The surface covered by this binder lies mostly on the helices of the chaperone modulatory protein CbpM from Hyphomicrobiales. Charged and hydrophobic side chains sit close together there, and a loop rich in serine, threonine and proline completes the site.

Target sequence: MTPTTPPTSSPTSSPTSSPMSQQDFLVHSGIEVVTLEIWLDRQWILPDRTAGDPRFTAMDLARARLIRDLIRDFGVNDEGVGVILHLTDQLYDLRRALTALRDAQAAP

Starting antibody Fv: VH: QVQLQQPGAELVKPGASVKLSCKASGYTFIEYNINWVKQRPGQGLEWIGNVYLFILFANYNEKFKNKATLTVDTSSSTAYMQLSSLTSDDSAFYYCVRSSEKPFDYWGQGTLVTVSA VL: EIVMTQAAPSVPVTPGESVSISCRSSKSLLDDELGNVLNWFLQRPGQSPQLLIYRASNRASGVPDRFSGSGSETAFTLRTSRVEAEDVGVYYCMQSLGRSGTFGSGTKLELK

A model of the two together, with the target as the first chain:
């Protein structure tokens, strides 16, 4: 009997969400360094800098993808990207709060 | 070892609906868009639509807007396409396809949908 | 809507020869940031399509260097040198400008 990997079976490799360096982030995201510098300056991407050098996560990759999709596929200007990112962050916070409230009400 | 796993075949009756699945593995699901493509046997390719996974936004080819419904379940890394009001014109292979800056870089094996009385 | 035209439905070829496949779009595919968003796919018999060339001229991972793409705006060409038996199949161009995608009708590469 062998248990399957949650949620479903996948290759035996173990995914890690270890933070990545800026160079690894550029390779995985496919954006140019000049573009990343602009997005960092605009605070559209907010890596962890507590150890000095920036560290990026899988969520930062997804956020970079969203920014590119908004600009390229939806034609959103820079000001609009800032507003949308702000609104999606607020949505995330509200969803977290709602989940926490539901869990507290269900707990014995 | 990126994989998009689709069932091989679905047999359905005219007028019914079918929900096709596409199980992704070997990569971080929300980092890529999922596309769906139709191919009638022996014929060309038609883009149906896609889902922008981070915002859960579905975007459709106008031809399929009233035929297909695209959804995802991020907890199981599975994309779905429901085809409604099936007719013989809907008999085809349906592929799910991953896309990013390298568009349509990985394709599922396709599900053959056969609509038959 | 952008119409993609592959005028040749099939191209016969002898192994070892070079071949070119043409694709034309009804509108310019030139994007200010990405360049020409024209992609090429090969569908071998009984298989799913495989990405060969993206954005007109970039080879996808694992694609042999005998494949190359060229062209700009509305006219594009896929070239393969030294055709091999594994290159048999149907070649599709596809535009991916913006949020939509449109495939050409396909060009079948056949060995003589």
């Amino acid at each position: 009997m062998t248990p399957t990997t949650p949620p479903t079976s996948s290759p035996t490799s173990s995914p890690t969400s270890s933070p990545m360096s800026q160079q690894d982030f550029l390779v995985h995201s496919g954006i140019e360094v000049v573009t990343l510098e602009i997005w960092l300056d605009r605070q559209w991407i907010l890596p962890d800098r507590t150890a000095g050098d920036p560290r990026f996560t899988a969520m930062d990759l997804a956020r970079a993808r969203l920014i590119r999709d908004l600009i390229r596929d939806f034609g959103v200007n820079d000001e609009g990207v800032g507003v949308i990112l702000h609104l999606t962050d607020q949505l995330y916070d509200l969803r977290r709060a709602l989940t926490a409230l539901r869990d507290a009400q269900a707990a014995p | 070892q990126v994989q998009l796993q689709q069932p091989g075949a679905e047999l359905v009756k005219p007028g019914a609906s079918v929900k096709l699945s596409c199980k992704a593995s070997g990569y971080t699901f929300i980092e890529y868009n999922i596309n769906w493509v139709k191919q009638r046997p022996g014929q060309g390719l038609e883009w149906i639509g896609n889902v922008y996974l981070f915002i859960l936004f579905a975007n459709y080819n106008e031809k399929f807007k009233n035929k297909a419904t695209l959804t995802v379940d991020t907890s199981s890394s599975t994309a779905y396409m429901q085809l409604s009001s099936l007719t013989s014109d809907d008999s085809a292979f349906y592929y799910c396809v991953r896309s990013s800056e390298k568009p349509f870089d990985y394709w599922g094996q396709g599900t053959l949908v056969t609509v038959s009385a | 809507e952008i119409v993609m035209t592959q005028a040749a439905p099939s191209v016969p070829v002898t192994p070892g020869e070079s071949v070119s496949i043409s694709c034309r779009s009804s509108k310019s595919l030139l994007d200010d940031e990405l360049g020409n968003v024209l992609n090429w796919f090969l569908q071998r018999p009984g298989q799913s399509p495989q990405l060969l060339i993206y954005r007109a001229s970039n080879r996808a991972s694992g694609v042999p260097d005998r494949f190359s793409g060229s062209g700009s705006e509305t006219a594009f060409t896929l070239r393969t040198s030294r055709v091999e038996a594994e290159d048999v199949g149907v070649y599709y161009c596809m535009q991916s400008l913006g949020r939509s995608g449109t495939f050409g009708s396909g060009t079948k590469l056949e060995l003589k």

The prefixes H: and L: mark the antibody's heavy and light chains, each numbered sequentially, and residues without a prefix belong to the target. All structures and binding outcomes here were computed, and none was measured.

## Candidate 1: L:98

The first replacement was G to K at position L:98, in CDR-L3. The starting design had no reliable pose, so the glycine had no contacts to assign. If lysine went in here, the prediction ran, binding would go up.

L:K98 hydrogen-bonded to the backbone of R72, a reach that glycine lacks and that may have helped settle the complex. This became the best design so far.

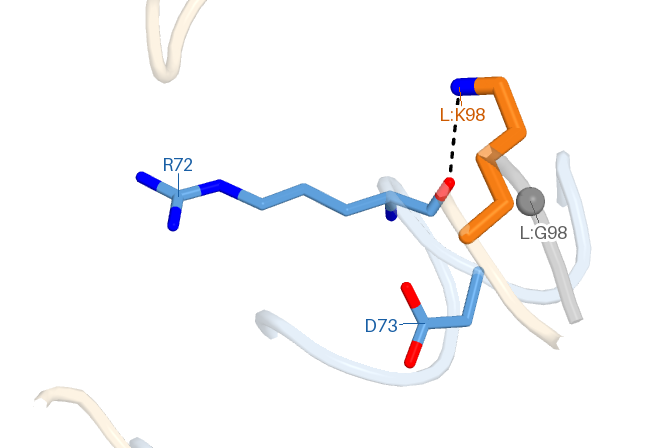
G to K at L:98 near R72 and D73, with the old side chain gray, the new one orange and target residues blue. The close-ups each come from a single predicted structure, whose polar contacts are dashed; the description keeps to bonds found in a majority of the models.

## Candidate 2: H:52

Next came Y to R at position H:52, in CDR-H2. The tyrosine lay against D69, D73 and F74 and hydrogen-bonded to D73. As a result of the replacement, much predicted affinity was lost.

No dependable pose remained. Arginine might seem a natural partner for two aspartates, but this spot probably needed the flat ring and its hydroxyl.

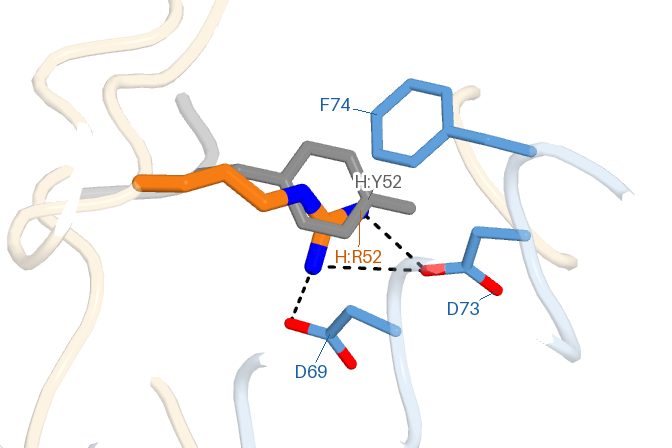
Y to R at H:52, with D69, D73 and F74.

## Candidate 3: H:52 and H:100

Y to R at position H:52 was paired with S to D at position H:100, in CDR-H3, where the serine only grazed R65. Compared with the best design so far, this binder showed a large loss of predicted affinity.

Again the pose was uncertain. The aspartate offered no rescue, and its own effect could not be separated from that of the arginine.

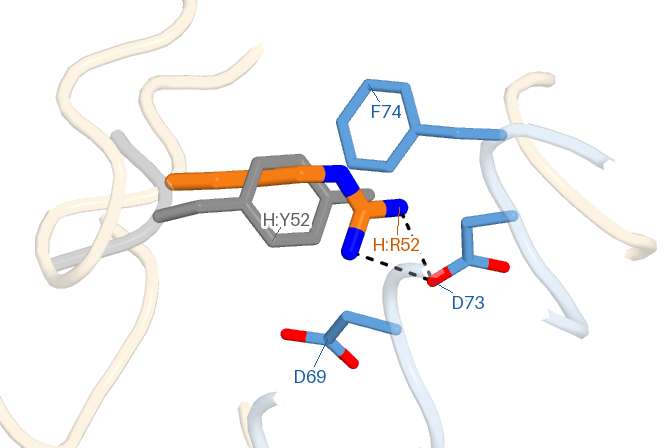
Y to R at H:52 in the paired candidate, with D69, D73 and F74.

## Candidate 4: H:53 and H:56

This candidate changed L to R at position H:53 and L to I at position H:56. Neither CDR-H2 leucine had a lasting contact with the target. With both applied, binding was predicted to go up.

H:R53 formed a salt bridge with D69, while H:I56 stayed clear of the target. The pose shifted, bringing H:F54 against R65 and H:E101 into a salt bridge with it. Better charge pairing is a plausible reason, though neither replacement was tested alone. Both were kept.

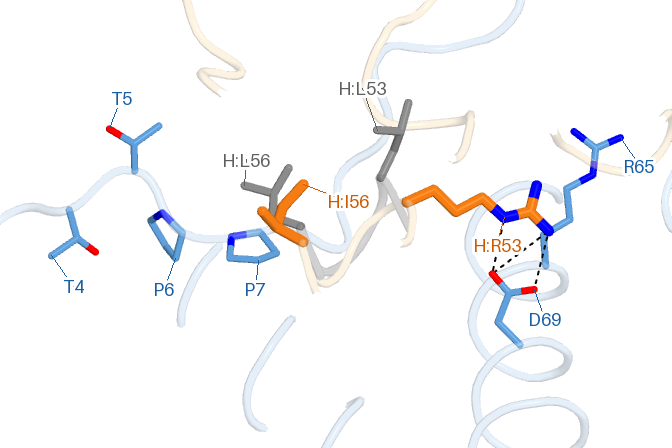
L to R at H:53 and L to I at H:56, with R65, D69 and target residues T4 to P7.

## Candidate 5: H:101

E to Q at position H:101 altered the CDR-H3 glutamate that rested on R65 and formed a salt bridge with it. As a result, predicted affinity fell sharply.

The binder no longer had a convincing pose. Glutamine has nearly the same shape as glutamate, which points to the negative charge as the missing ingredient.

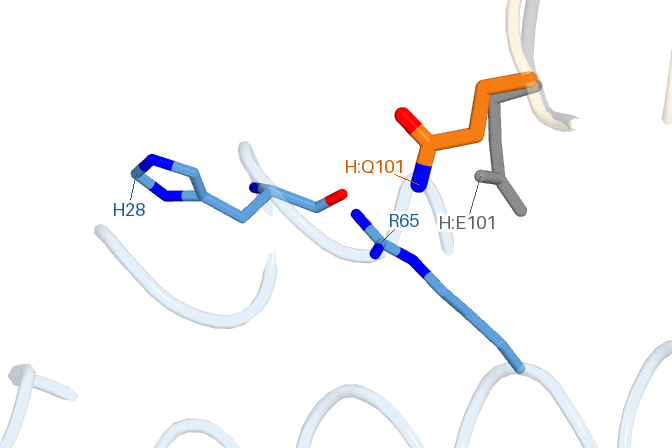
E to Q at H:101, laid onto the earlier design's pose, with H28 and R65.

## Candidate 6: H:103 and L:98

P to I at position H:103 came with K to G at position L:98. The CDR-H3 proline had no stable contact, and the lysine held the backbone of R72. Against the best design so far, the pair showed a gain in predicted affinity.

H:I103 packed against P11 and T12 in the target's loop, while L:G98 just brushed D73. The pose moved, and H:Y32 hydrogen-bonded to the backbone of T12, though H:E101 lost its bridge to R65. Engaging the loop may have outweighed the lost bonds, but the credit belongs to the pair. Both were carried forward.

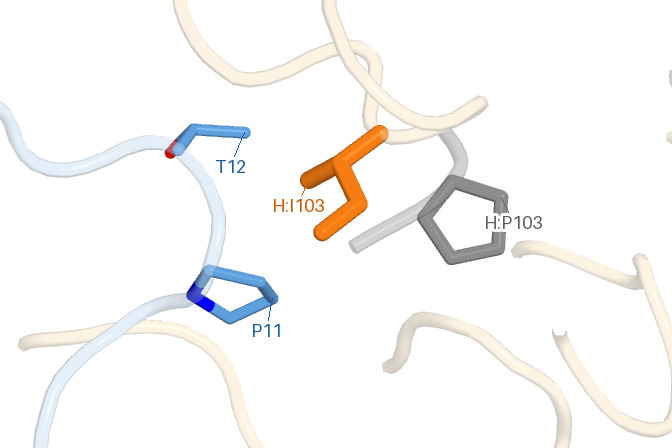
P to I at H:103, with P11 and T12.

## Candidate 7: H:54 and H:101

F to L at position H:54 was combined with E to Q at position H:101. The phenylalanine sat on A62 and L66. The glutamate now lay against R65 and bridged to R72, close to the like charge of D69. With these replacements, binding was expected to drop steeply.

H:L54 kept both packing partners and added M59 and a backbone hydrogen bond to Y92. H:Q101 bonded to the backbone of P11 instead of engaging the arginines, and H:R53 lost its bridge to D69. Given candidate 5, the glutamine was the likelier cause.

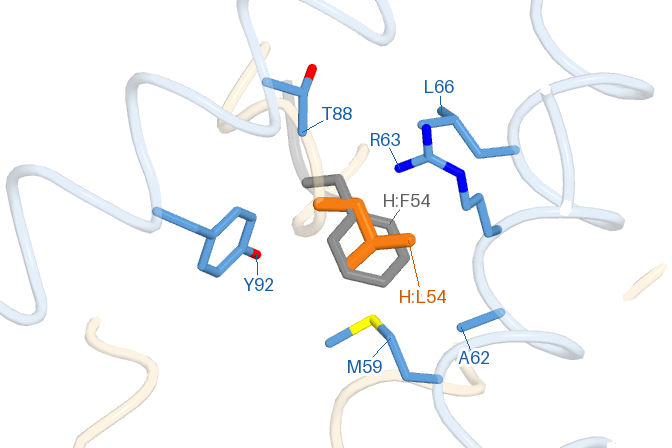
F to L at H:54, with M59, A62, L66 and Y92.

## Candidate 8: H:101 and L:97

Here E to Q at position H:101, the partner of R65 and R72, accompanied L to V at position L:97, which had no regular target contact. Together they cost a great deal of predicted affinity.

The valine made no lasting contact either. H:Q101 again turned to the backbone of P11, and H:S100 left T12. A neutral hydrogen bond seemed a poor substitute for a salt bridge.

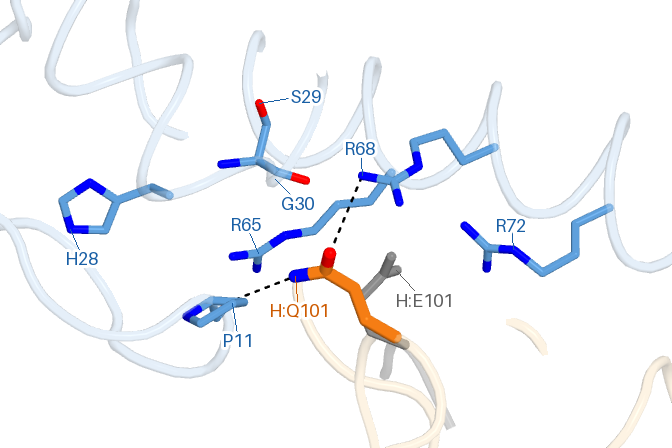
E to Q at H:101, with P11, R65, R68 and R72.

## Candidate 9: H:55

I to T at position H:55 changed a CDR-H2 residue that leaned on F74. Relative to the best design so far, predicted affinity was far lower.

Threonine found no consistent partner, and the pose shifted, pulling H:S100 off T12 and H:I103 off P11. A smaller, more polar side chain probably suited this hydrophobic patch poorly.

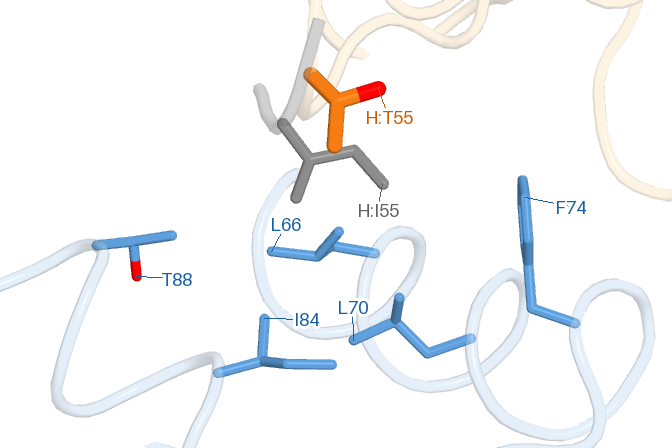
I to T at H:55, with L66, L70, F74, I84 and T88.

## Candidate 10: L:99

R to G at position L:99 removed a CDR-L3 side chain that lay across D73 and F74, at a residue that hydrogen-bonded to the backbone of D73. With glycine there, modelled binding went down heavily.

L:G99 made no steady contact. H:Y52 also lost its packing on D73, and L:L34 came off R72. New contacts elsewhere did not compensate, suggesting that the long arginine helped secure this end of the helix.

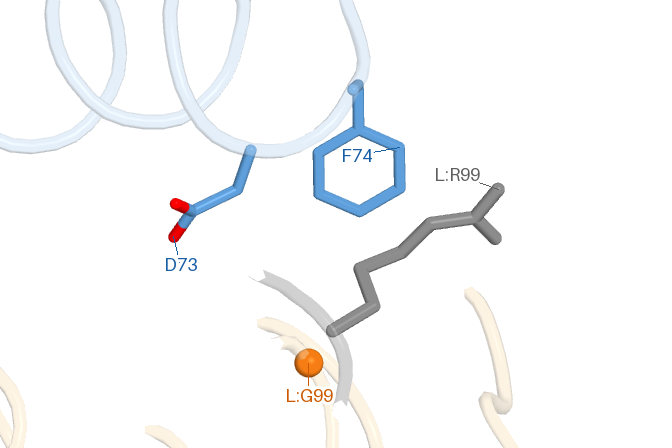
R to G at L:99, with D73 and F74.

## Candidate 11: H:30 and H:101

I to M at position H:30, in CDR-H1, was tried with E to L at position H:101. The isoleucine hardly touched R95, while the glutamate engaged R65 and R72. The result was a large loss of computed affinity.

The methionine had no stable contact, and H:L101 settled on S29 and G30. CDR-H3 lost contacts with T12, although CDR-L1 gained salt bridges to R68 and R72. Leucine cannot balance an arginine's charge, a likely problem, though the methionine may have contributed.

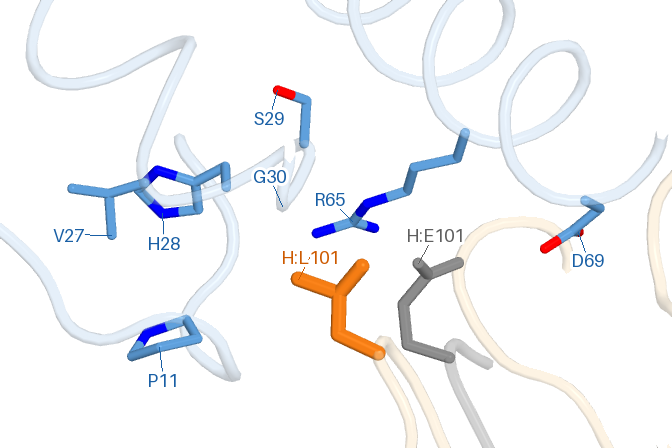
E to L at H:101, with S29, G30, R65 and D69.

## Candidate 12: H:53 and H:101

This candidate made R to L at position H:53 and E to Q at position H:101. Both old residues packed on R65, with the arginine bridging to D69 and the glutamate to R72. Beside the best design so far, it showed far weaker predicted binding.

H:L53 lost touch with the target. H:Q101 stayed on R65 and hydrogen-bonded to R68 and the backbone of P11, but these neutral contacts apparently could not replace the charge pairs.

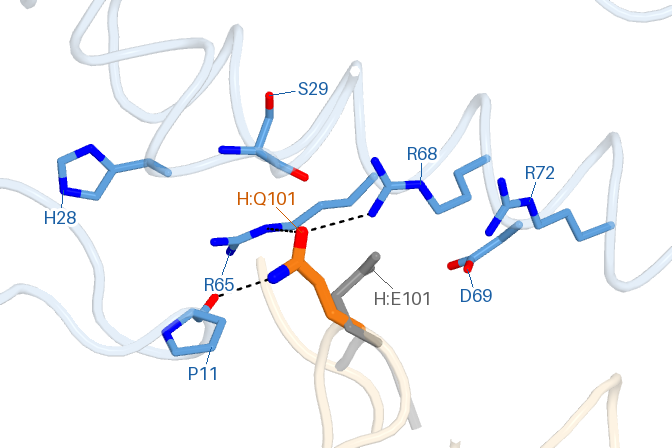
E to Q at H:101, with P11, R65, R68, D69 and R72.

## Candidate 13: H:55

I to D at position H:55 put a charge in place of the isoleucine resting on F74. With this replacement, binding was predicted to go down sharply.

The aspartate only skimmed R95, and the shifted pose broke the contacts of H:Y32 and H:S100 with T12. As with threonine, a polar side chain seemed unwelcome here.

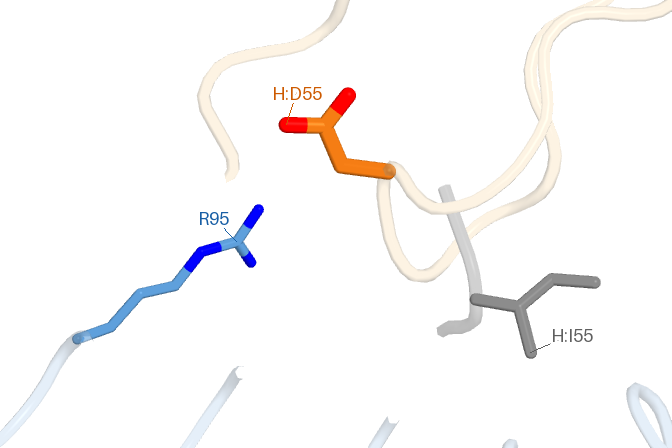
I to D at H:55, with the old binder laid onto the new pose and R95 shown.

## Candidate 14: H:101

E to Y at position H:101 swapped the partner of R65 and R72 for a bulky, neutral ring. As a result, much of the predicted affinity was lost.

The binder adopted a different pose, with the tyrosine hydrogen-bonding to R65 and the backbone of S29. Like glutamine and leucine, it lacked the charge this position appeared to need.

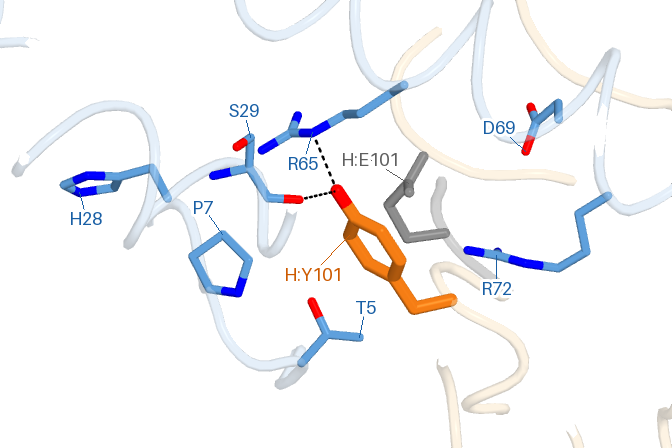
E to Y at H:101, with S29, R65, D69 and R72.

## Candidate 15: H:54

F to L at position H:54 was made alone, at the residue sitting on A62 and L66. Compared with the best design so far, the binder showed a gain in predicted affinity.

Leucine held the same partners. H:R53 reached L66 and H:E31 reached A58, while H:I55 left F74. The smaller side chain may have let its neighbors nestle against the helix. This replacement was kept, and it further implicated the glutamine in candidate 7.

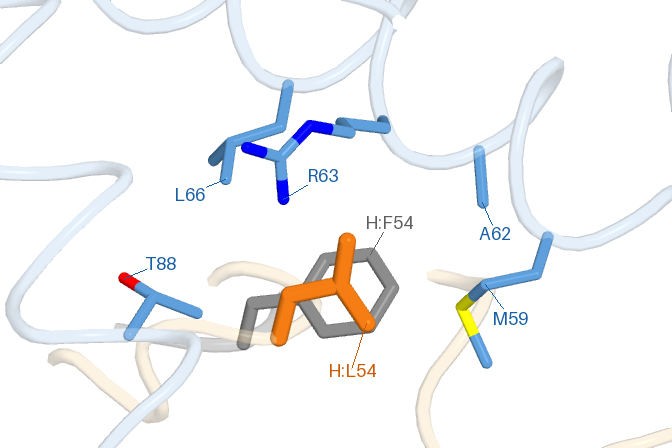
F to L at H:54, with M59, A62, R63 and L66.

## Candidate 16: L:97 and L:99

L to V at position L:97 was paired with R to K at position L:99. The leucine had no steady partner, whereas the arginine covered D73 and F74 and bonded to the backbone of D73. With both applied, predicted binding fell a long way.

The valine remained out of contact. L:K99 still packed on D73 but lost F74 and the hydrogen bond. Positive charge alone may be insufficient without arginine's broad, flat tip, although the valine's share is unknown.

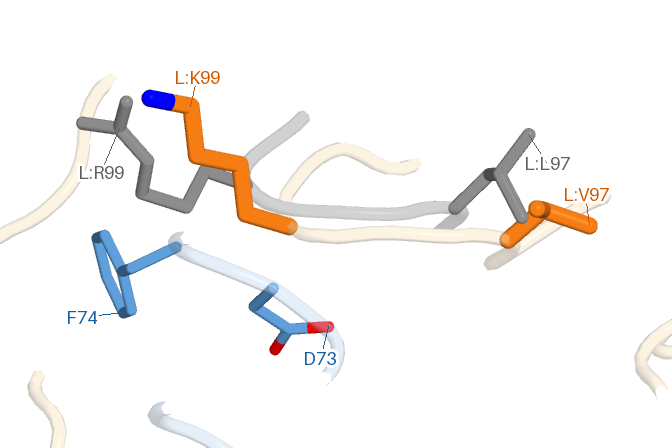
R to K at L:99 and L to V at L:97, with D73 and F74.

## Candidate 17: L:98

G to E at position L:98 added a side chain where glycine lightly touched D73. Predicted affinity was neither clearly gained nor lost.

The glutamate made no persistent contact, which may explain why it was tolerated. Elsewhere, H:E101 gained a bridge to R72 and L:D31 lost its packing there. The glycine stayed.

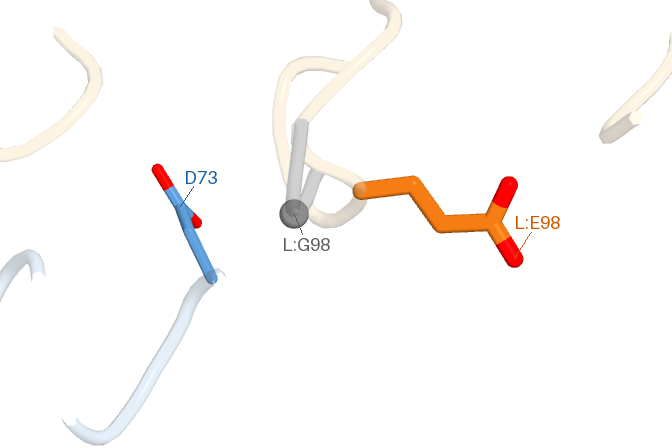
G to E at L:98, with D73.

## Candidate 18: H:34 and H:101

I to M at position H:34 came with E to Q at position H:101. The CDR-H1 isoleucine had no regular target contact, and the glutamate, still near D69, now packed on and bridged to R65. Compared with the best design so far, the binder showed a loss of predicted affinity.

The methionine stayed off the target. H:Q101 kept the packing without the salt bridge, and H:R53 slipped off R65. The missing charge was again the likely cause, though the contacts do not explain why this drop was milder.

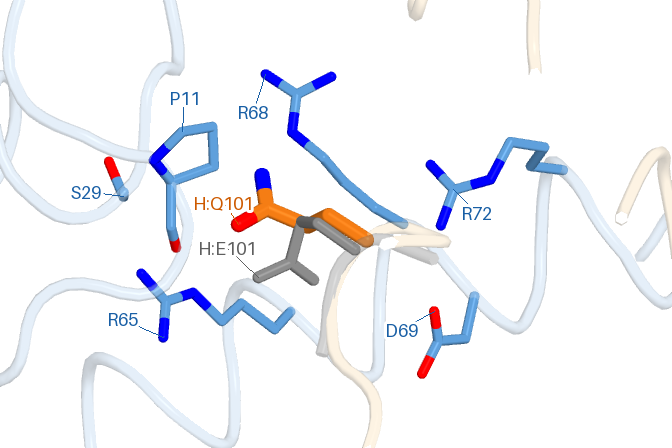
E to Q at H:101, with R65, R68, D69 and R72.

## What the target wants

Candidate 15 was the best overall, with a confidently modelled interface and far better predicted binding than the start. It carried L to R at H:53, F to L at H:54, L to I at H:56 and P to I at H:103, with L:98 back at glycine.

Final sequence: VH: QVQLQQPGAELVKPGASVKLSCKASGYTFIEYNINWVKQRPGQGLEWIGNVYRLIIFANYNEKFKNKATLTVDTSSSTAYMQLSSLTSDDSAFYYCVRSSEKIFDYWGQGTLVTVSA VL: EIVMTQAAPSVPVTPGESVSISCRSSKSLLDDELGNVLNWFLQRPGQSPQLLIYRASNRASGVPDRFSGSGSETAFTLRTSRVEAEDVGVYYCMQSLGRSGTFGSGTKLELK

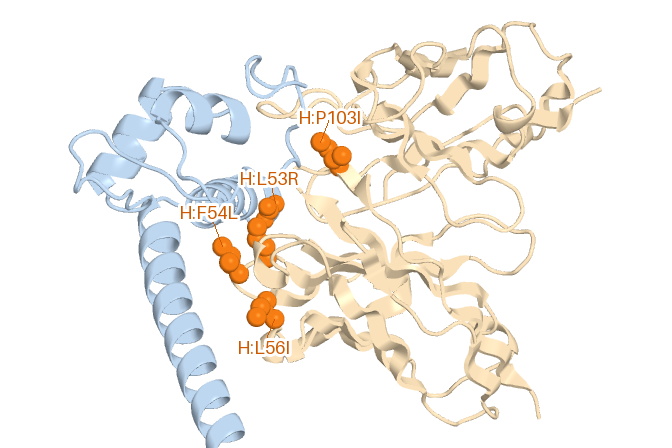
The whole final complex, with the target pale blue, the binder pale orange and side chains that differ from the start as orange spheres.

The predictions favor matched charges along the helix running through R65 and D73. The clearest case is glutamate at H:101, facing R65 or R72. Arginine at H:53 pairs with D69, although it was never tested alone. H:K102 with D73 and L:E33 with R72 complete the pattern, but neither was varied.

Around D73 and F74, the predictions favor tyrosine at H:52 and arginine at L:99, each combining packing with a hydrogen bond. Near A62 and L66 they favor aliphatic side chains, with leucine at H:54 and isoleucine at H:55. Isoleucine at H:103, supported only as part of a pair, joins H:Y32 in holding the target's loop at T12.

L:98 appears more forgiving. The changes to avoid, by these predictions, are neutral residues at H:101, polar ones at H:55, arginine at H:52, and glycine or probably lysine at L:99.